# Mutational analysis of a nanobody designed against a Lentisphaerota carrier domain-containing protein

The target was a carrier domain-containing protein from Lentisphaerota, possibly represented by a single domain.

Target sequence: MENPTADQVKAWLLEEISAITGTDAKLIDPSHSLSQNGISSMGFVELLIGISREFKIELLNSELSASDVASIDAFAAKIARTGS

Starting nanobody, numbered sequentially along the chain: QVQLQESGGGLVQAGGSLRLSCAASGGNVRLYAMAWFRQAPGKAREFAAGITRAGYTTDYEDSVKGRFTISRDNAKNTMYLQMNSLKPEDTAVYYCAAQRRIYGIGLDDESDYDYWGKGTQVTVSS

Modelled complex:
Amino acid sequence: MENPTADQVKAWLLEEISAITGTDAKLIDPSHSLSQNGISSMGFVELLIGISREFKIELLNSELSASDVASIDAFAAKIARTGS
Amino acid sequence: QVQLQESGGGLVQAGGSLRLSCAASGGNVRLYAMAWFRQAPGKAREFAAGITRAGYTTDYEDSVKGRFTISRDNAKNTMYLQMNSLKPEDTAVYYCAAQRRIYGIGLDDESDYDYWGKGTQVTVSS
Repeated sequence: MENPTADQVKAWLLEEISAITGTDAKLIDPSHSLSQNGISSMGFVELLIGISREFKIELLNSELSASDVASIDAFAAKIARTGS
Repeated sequence: QVQLQESGGGLVQAGGSLRLSCAASGGNVRLYAMAWFRQAPGKAREFAAGITRAGYTTDYEDSVKGRFTISRDNAKNTMYLQMNSLKPEDTAVYYCAAQRRIYGIGLDDESDYDYWGKGTQVTVSS
């Protein structure tokens, strides 16, 4: 897999969050955090596993800062940087 | 629930090519990681190729790597397996399978797949 762009990761996250929460992807606000968009601690673990599988990257919870998870946009950027 | 139907199997000479299709109905394949498994005569069903939900990652059993290409067209609700340089050892019934839940990072565990097609026969003659 080539390194993903932040936009590719963001699109993937919106679809996965939609699937986890039942919320239409168009209604998910990427400027809000994962928890603000309804992702529980278990949902977050599922996202990390899904990211690792989809993009062939390793992303551990301990590698994430508060700013990395402050919004979906920030999280997508962190994931894209980790894959590069 | 999603229902899967394979097509494109048949008889082909060694060195030839076939393209299998897996058409879905009753559900949208964009929600599923998908795979092809195959069962040769007298053998257990085994993983051949897998593809993640958005298609950014694929995985292949070693014996087919470089010869088989899995792909998906979510707009057509269909997954494909392009099989090139076919060998008699590739003779098998090929099954498409889909999984909704993410159980781990691997694509090759048969027990993780909840939905299965009925299979299509591929026969490679020497």

All structures and binding outcomes described here were predicted computationally, not measured.

## 1. A33D/Q99E

In the predictions, A33D/Q99E appeared to boost binding greatly over the starting design. Binder A33 in CDR1 had only grazed target R53, and Q99 in CDR3 had hydrogen-bonded to it. Both new carboxylates formed salt bridges with this helical arginine, and D33 also packed against it. Charge pairing probably outweighed the placement of D33 near the like-charged target E54, although the two mutations were not tested separately.

Elsewhere, binder R100 gained a salt bridge to target E16. Target R53 gained a backbone hydrogen bond from binder G104 and lost its packing with binder I102. This mutant became the parent.

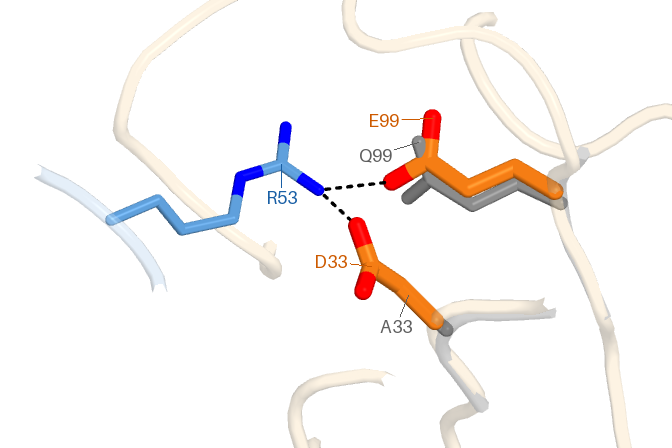
Binder mutations A33D/Q99E beside target R53, with old side chains in gray, new ones in orange and the target in blue. Here and below, any dashes link polar atoms that lie close in one sampled model; a bond that most other predictions lack is treated as absent in the text.

## 2. T52W/T57R

Following T52W/T57R, the complex was predicted to be far less stable. In the parent's CDR2, T52 lay against target R53 and E54 and hydrogen-bonded to E54, while T57 bonded to their backbone and rested on target K56. The mutant could not be placed reliably. Tryptophan may have been too bulky, and arginine may have been a poor substitute for a short hydrogen-bonding side chain. The parent was kept.

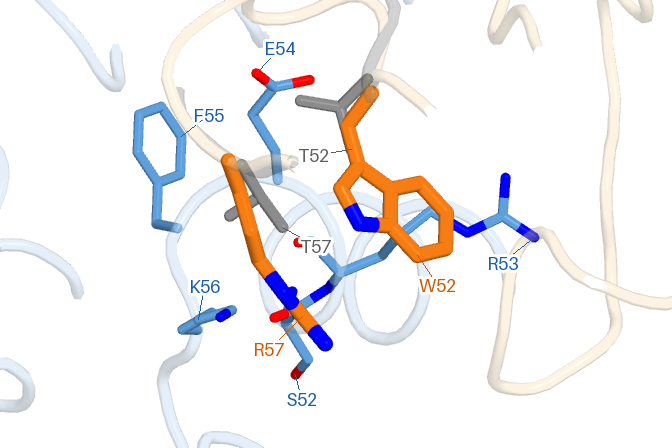
T52W/T57R laid onto the parent's pose, with target S52, R53, E54, F55 and K56.

## 3. T57E/R101K

The binder with T57E/R101K was a much weaker predicted hit than the parent and was discarded. Binder T57 had bonded to the target backbone, and binder R101 had formed a salt bridge with target E46. No dependable binding mode emerged, so the cause remained uncertain. Neither keeping a positive charge at 101 nor offering an acid to target K56 was enough to preserve the complex.

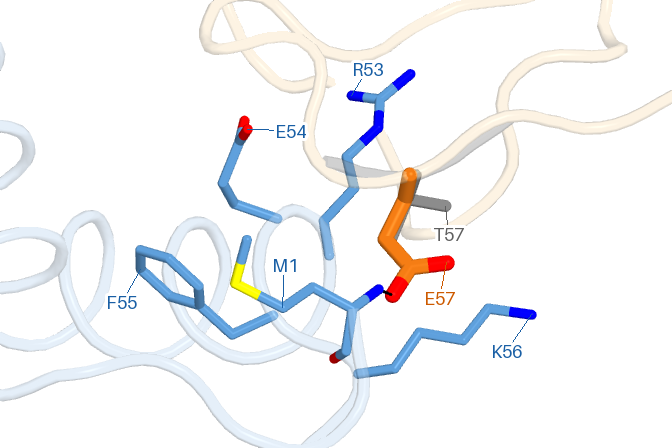
T57E with target M1, R53, E54, F55 and K56.

## 4. T58Y/L107D

Given T58Y/L107D, the binder was expected to bind far worse. Binder T58 had made marginal contact with target K56, whereas binder L107 had packed against target R53. The mutant's position on the target was unresolved. Aspartate could in principle pair with that arginine, but it may have removed useful nonpolar cover while adding a third acid alongside binder D33 and E99. Neither mutation was retained.

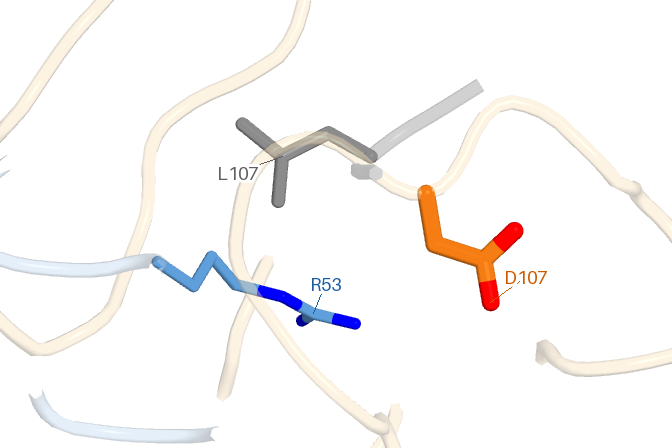
L107D superimposed on the parent's pose, with target R53.

## 5. A54S/R101N

A54S/R101N appeared to compromise predicted binding severely, and the parent stood. Binder A54 had packed against target E54 and made a backbone hydrogen bond to it. The mutant gave no trustworthy structure of the complex. Neutral asparagine could not have reproduced the salt bridge from binder R101 to target E46, a plausible cost, but an effect of the more polar serine could not be excluded.

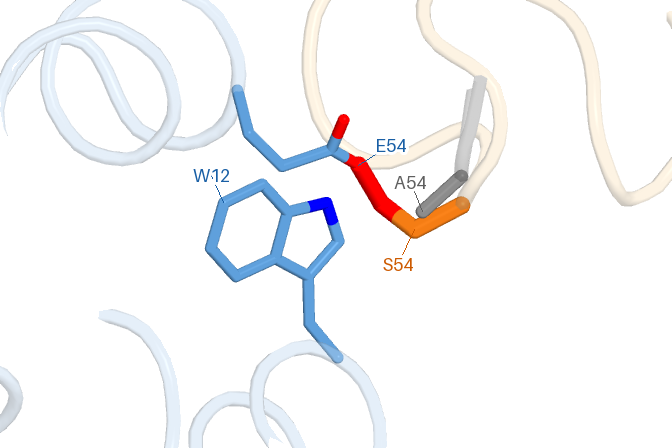
A54S with target W12 and E54.

## 6. I102S/I105T

After I102S/I105T, the modelled complex was less stable. Binder I102 had covered target W12, I49 and G50, a largely nonpolar helical surface, whereas S102 only brushed target R53. Binder residue 105 was peripheral both before and after. Binder D33 and T52 also stopped packing on target R53, and binder R100 lost its salt bridge to target E16. Uncovering the nonpolar patch probably contributed to the decline. The mutant was set aside.

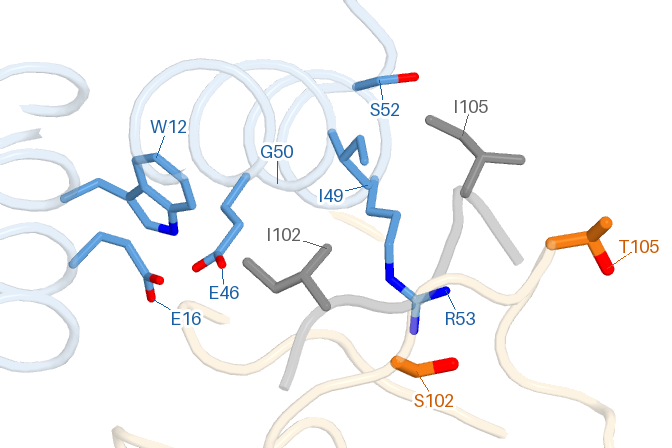
I102S/I105T with target W12, E16, E46, I49, G50, S52 and R53.

## 7. T52V/I105P

The T52V/I105P binder was computed to be a far weaker hit than the parent and was dropped. Valine resembles threonine in shape but lacks its hydroxyl, and binder V52 kept the packing on target R53 and E54 while losing the hydrogen bond to E54. Binder P105 hardly reached target R53, and binder D33 no longer packed there. The missing hydrogen bond was a likely cause, though proline may also have constrained CDR3.

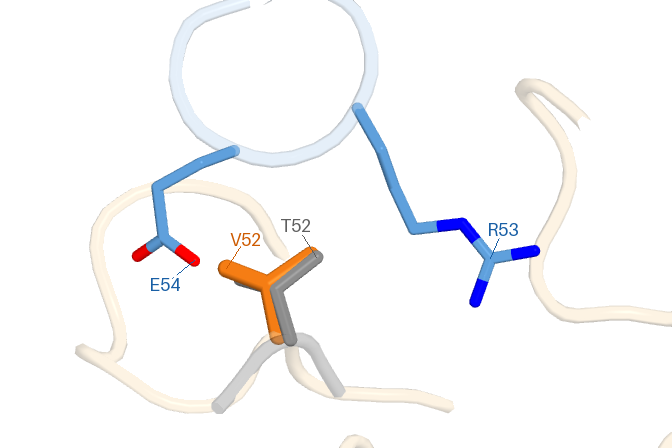
T52V with target R53 and E54.

## 8. T57V/I105V

With T57V/I105V, the nanobody was predicted to bind much more weakly, so the parent was unchanged. Binder I105 had only skimmed target I49, S52 and R53, while binder T57 had hydrogen-bonded to the backbone of target R53 and E54. No reliable pose was obtained. Removal of the threonine hydroxyl seemed the likelier liability, but it was not tested alone.

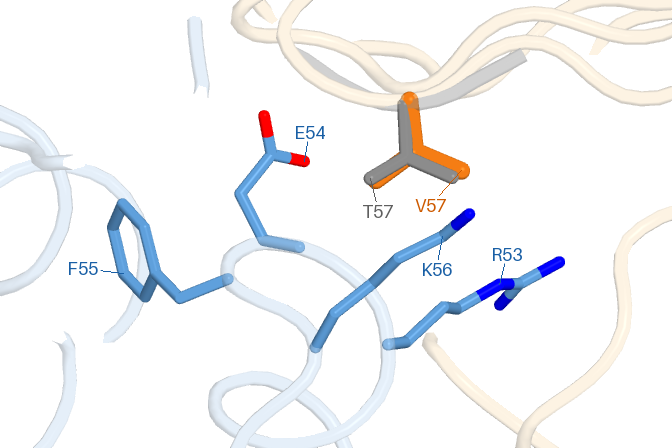
T57V with target R53, E54, F55 and K56.

## 9. A54T/T57R

According to the modelling, A54T/T57R weakened binding greatly. Binder T54 added packing on target W12 and a hydrogen bond to target E54, and binder Y56 gained contacts with target E2, N3 and P4. However, binder R57 lost the bond to the backbone of target E54 and brought positive charge near target K56. Binder R53 lost its own backbone bond to target E54, and binder D33 and T52 ceased packing on target R53. The new contacts apparently could not offset the disturbed hydrogen-bond network. The parent was retained.

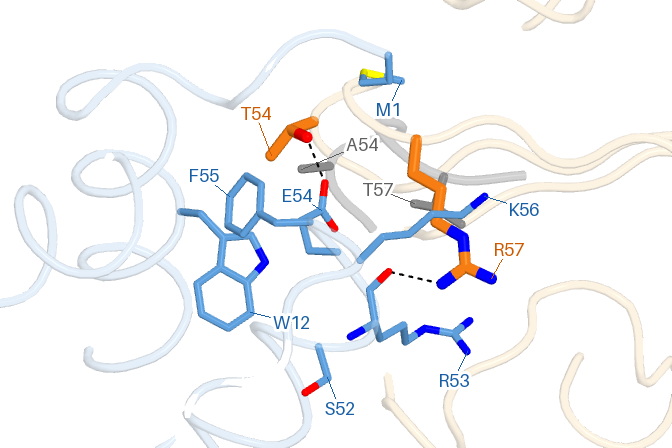
A54T/T57R with target M1, W12 and S52 through K56.

## 10. R53S/T57N

Following R53S/T57N, the computed complex was much less stable. Binder S53 hydrogen-bonded to target E54 but gave up the arginine's salt bridge to target E16, which paired with binder R101 instead. Binder N57 made only glancing contacts where threonine had bonded to the target backbone. Binder R30 also lost its salt bridge to target E15, and binder I102 its packing on target I49 and G50. Polarity alone seemed insufficient to replace T57, and the mutant was not pursued.

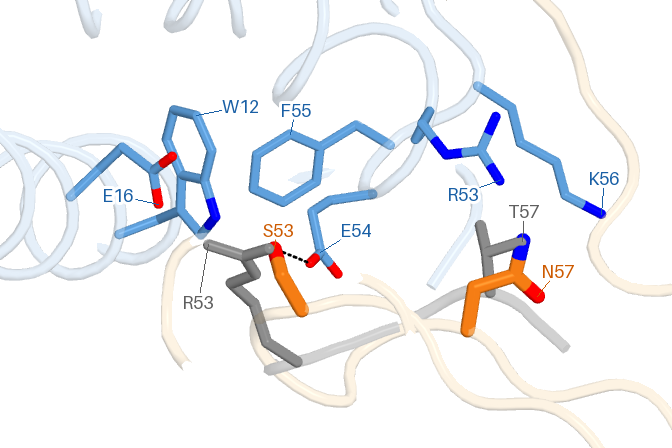
Binder R53S/T57N with target W12, E16, R53, E54, F55 and K56.

## 11. D33L/I102V

The binder carrying D33L/I102V was a far weaker predicted hit than the parent. Its docking was too uncertain to assign contacts. Leucine could not have maintained the salt bridge from binder D33 to target R53, and the shorter valine probably offered less cover for target W12, I49 and G50. Neither mutation was carried forward.

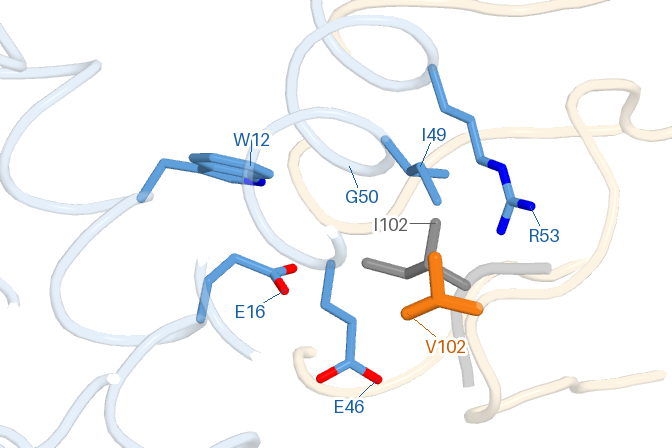
I102V with target W12, E16, E46, I49, G50 and R53.

## 12. G104W/I105D

Given G104W/I105D, the binder was expected to bind less well. Binder W104 packed against target I49 but lacked the glycine's backbone hydrogen bond to target R53, and binder Y103 made such a bond instead. Binder D105 stayed peripheral, forming no salt bridge with target R53, and binder D33 lost its packing there. The shifted bond suggested a rearrangement of CDR3 that the added packing did not repay. The parent was kept.

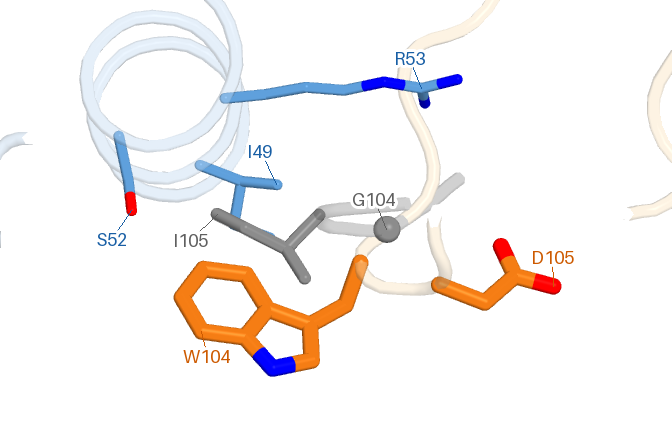
G104W/I105D with target I49, S52 and R53.

## 13. A54I/Y56F

In the predictions, A54I/Y56F appeared to impair binding, and it was not adopted. Both binder positions kept their backbone hydrogen bonds to target E54, and I54 extended its packing to target F55. Binder F56 retained target Q8 and F55 but traded packing on E54 for E2, N3 and P4. Binder L31 gained packing on target E15, while binder D33 lost it on target R53. These contacts did not clearly explain the decline.

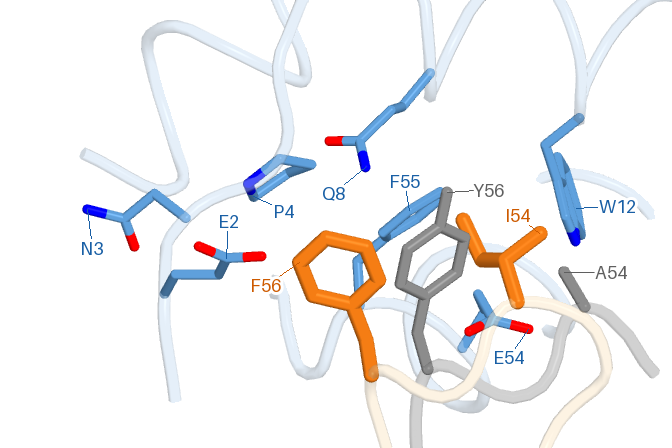
A54I/Y56F with target E2, N3, P4, Q8, W12, E54 and F55.

## 14. L31N/I102Y

Following L31N/I102Y, the complex was predicted to be more stable. Binder Y102 preserved the isoleucine's packing on target W12, I49 and G50 and also reached target R53. Binder N31 lightly touched target A19, whereas leucine had made no consistent contact. Binder D33 lost its packing on target R53 but kept the salt bridge.

An aromatic ring can lie against both nonpolar groups and arginine, which may explain why tyrosine suited a site where mutants with the smaller serine and valine had fared poorly. A contribution from L31N remained possible. This mutant became the new parent.

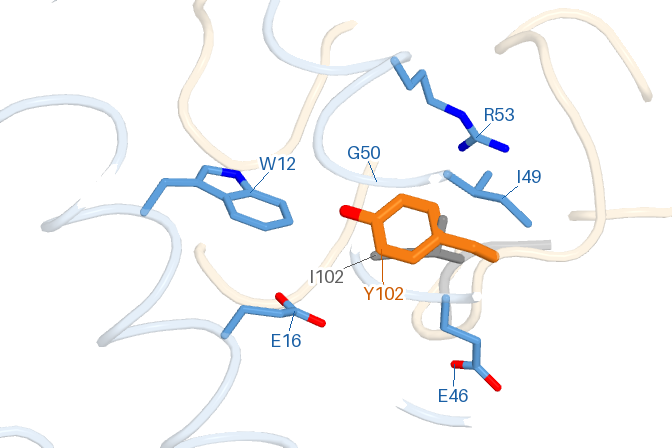
I102Y with target W12, E16, E46, I49, G50 and R53.

## 15. R101S/G104A

The R101S/G104A binder was modelled as a much weaker hit than the new parent and was rejected. Binder S101 made a backbone hydrogen bond to target R53, and A104 kept the one made by glycine, but the salt bridge from binder R101 to target E46 was gone. CDR2 also loosened: T52 lost packing on target R53, T57 lost its bond to that residue's backbone, and Y56 left target M1. The arginine may have helped hold the binder's orientation, consistent with the earlier lysine and asparagine mutants.

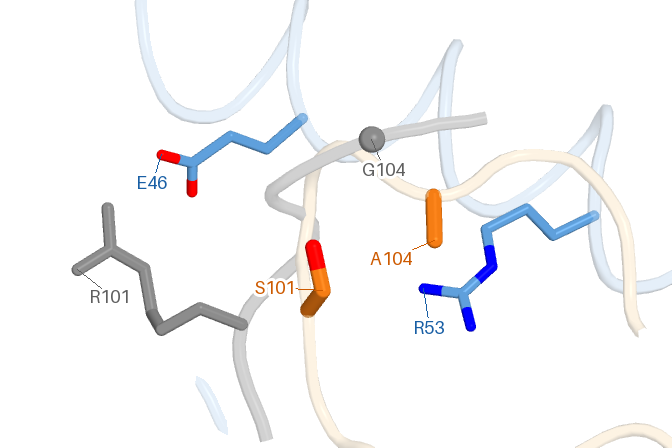
R101S/G104A with target E46 and R53.

## 16. D33S/T52A

With D33S/T52A, the nanobody was expected to bind far worse, and the parent stood. No credible pose was found. Serine lacked the charge with which binder D33 had paired with target R53, and alanine lacked the hydroxyl with which binder T52 had engaged target E54. The pair probably weakened the hold on both central target residues at once.

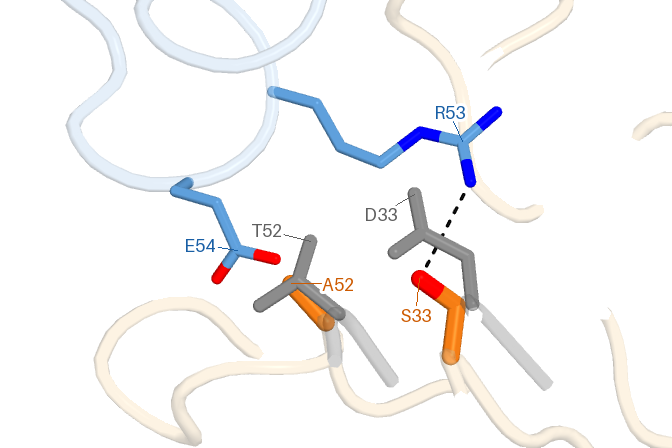
D33S/T52A with target R53 and E54.

## Final design

The best design was mutant 14, which carried L31N/A33D/Q99E/I102Y relative to the start. It was predicted to bind far better than the starting nanobody, with moderate confidence in the modelled interface.

Final sequence: QVQLQESGGGLVQAGGSLRLSCAASGGNVRNYDMAWFRQAPGKAREFAAGITRAGYTTDYEDSVKGRFTISRDNAKNTMYLQMNSLKPEDTAVYYCAAERRYYGIGLDDESDYDYWGKGTQVTVSS

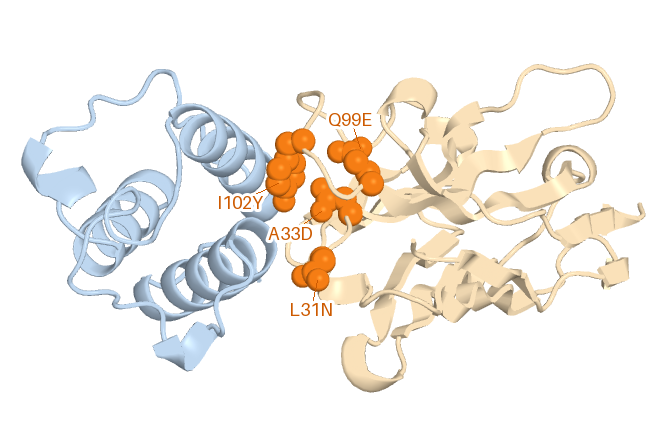
The whole final complex, with the target in pale blue, the binder in pale orange and side chains that differ from the start as orange spheres.

## What the predictions favored for this target

The interface centered on target R53 and E54. Because every mutant combined two mutations, preferences at single positions were inferred. Around target R53, the predictions favored acidic side chains at binder positions 33 and 99, nonpolar cover from L107, and backbone hydrogen bonds from CDR3 residues 104 to 106. Around target E54, they favored short hydroxyl-bearing threonines at binder positions 52 and 57, a small alanine at 54 and tyrosine at 56, within a CDR2 that supplied further backbone bonds.

The neighboring patch of target W12, I49 and G50 was best served by a large side chain at binder position 102, particularly tyrosine. Binder arginines 53 and 101 complemented target E16 and E46, respectively.

The predictions disfavored mutants that replaced either threonine or either arginine, removed the acid at 33, shrank residue 102, enlarged G104 or placed further acids at 105 or 107. Extra contacts with the target's N-terminus came with no predicted gain, which suggested that preserving the central charge pairs and hydrogen bonds mattered more than extending the interface.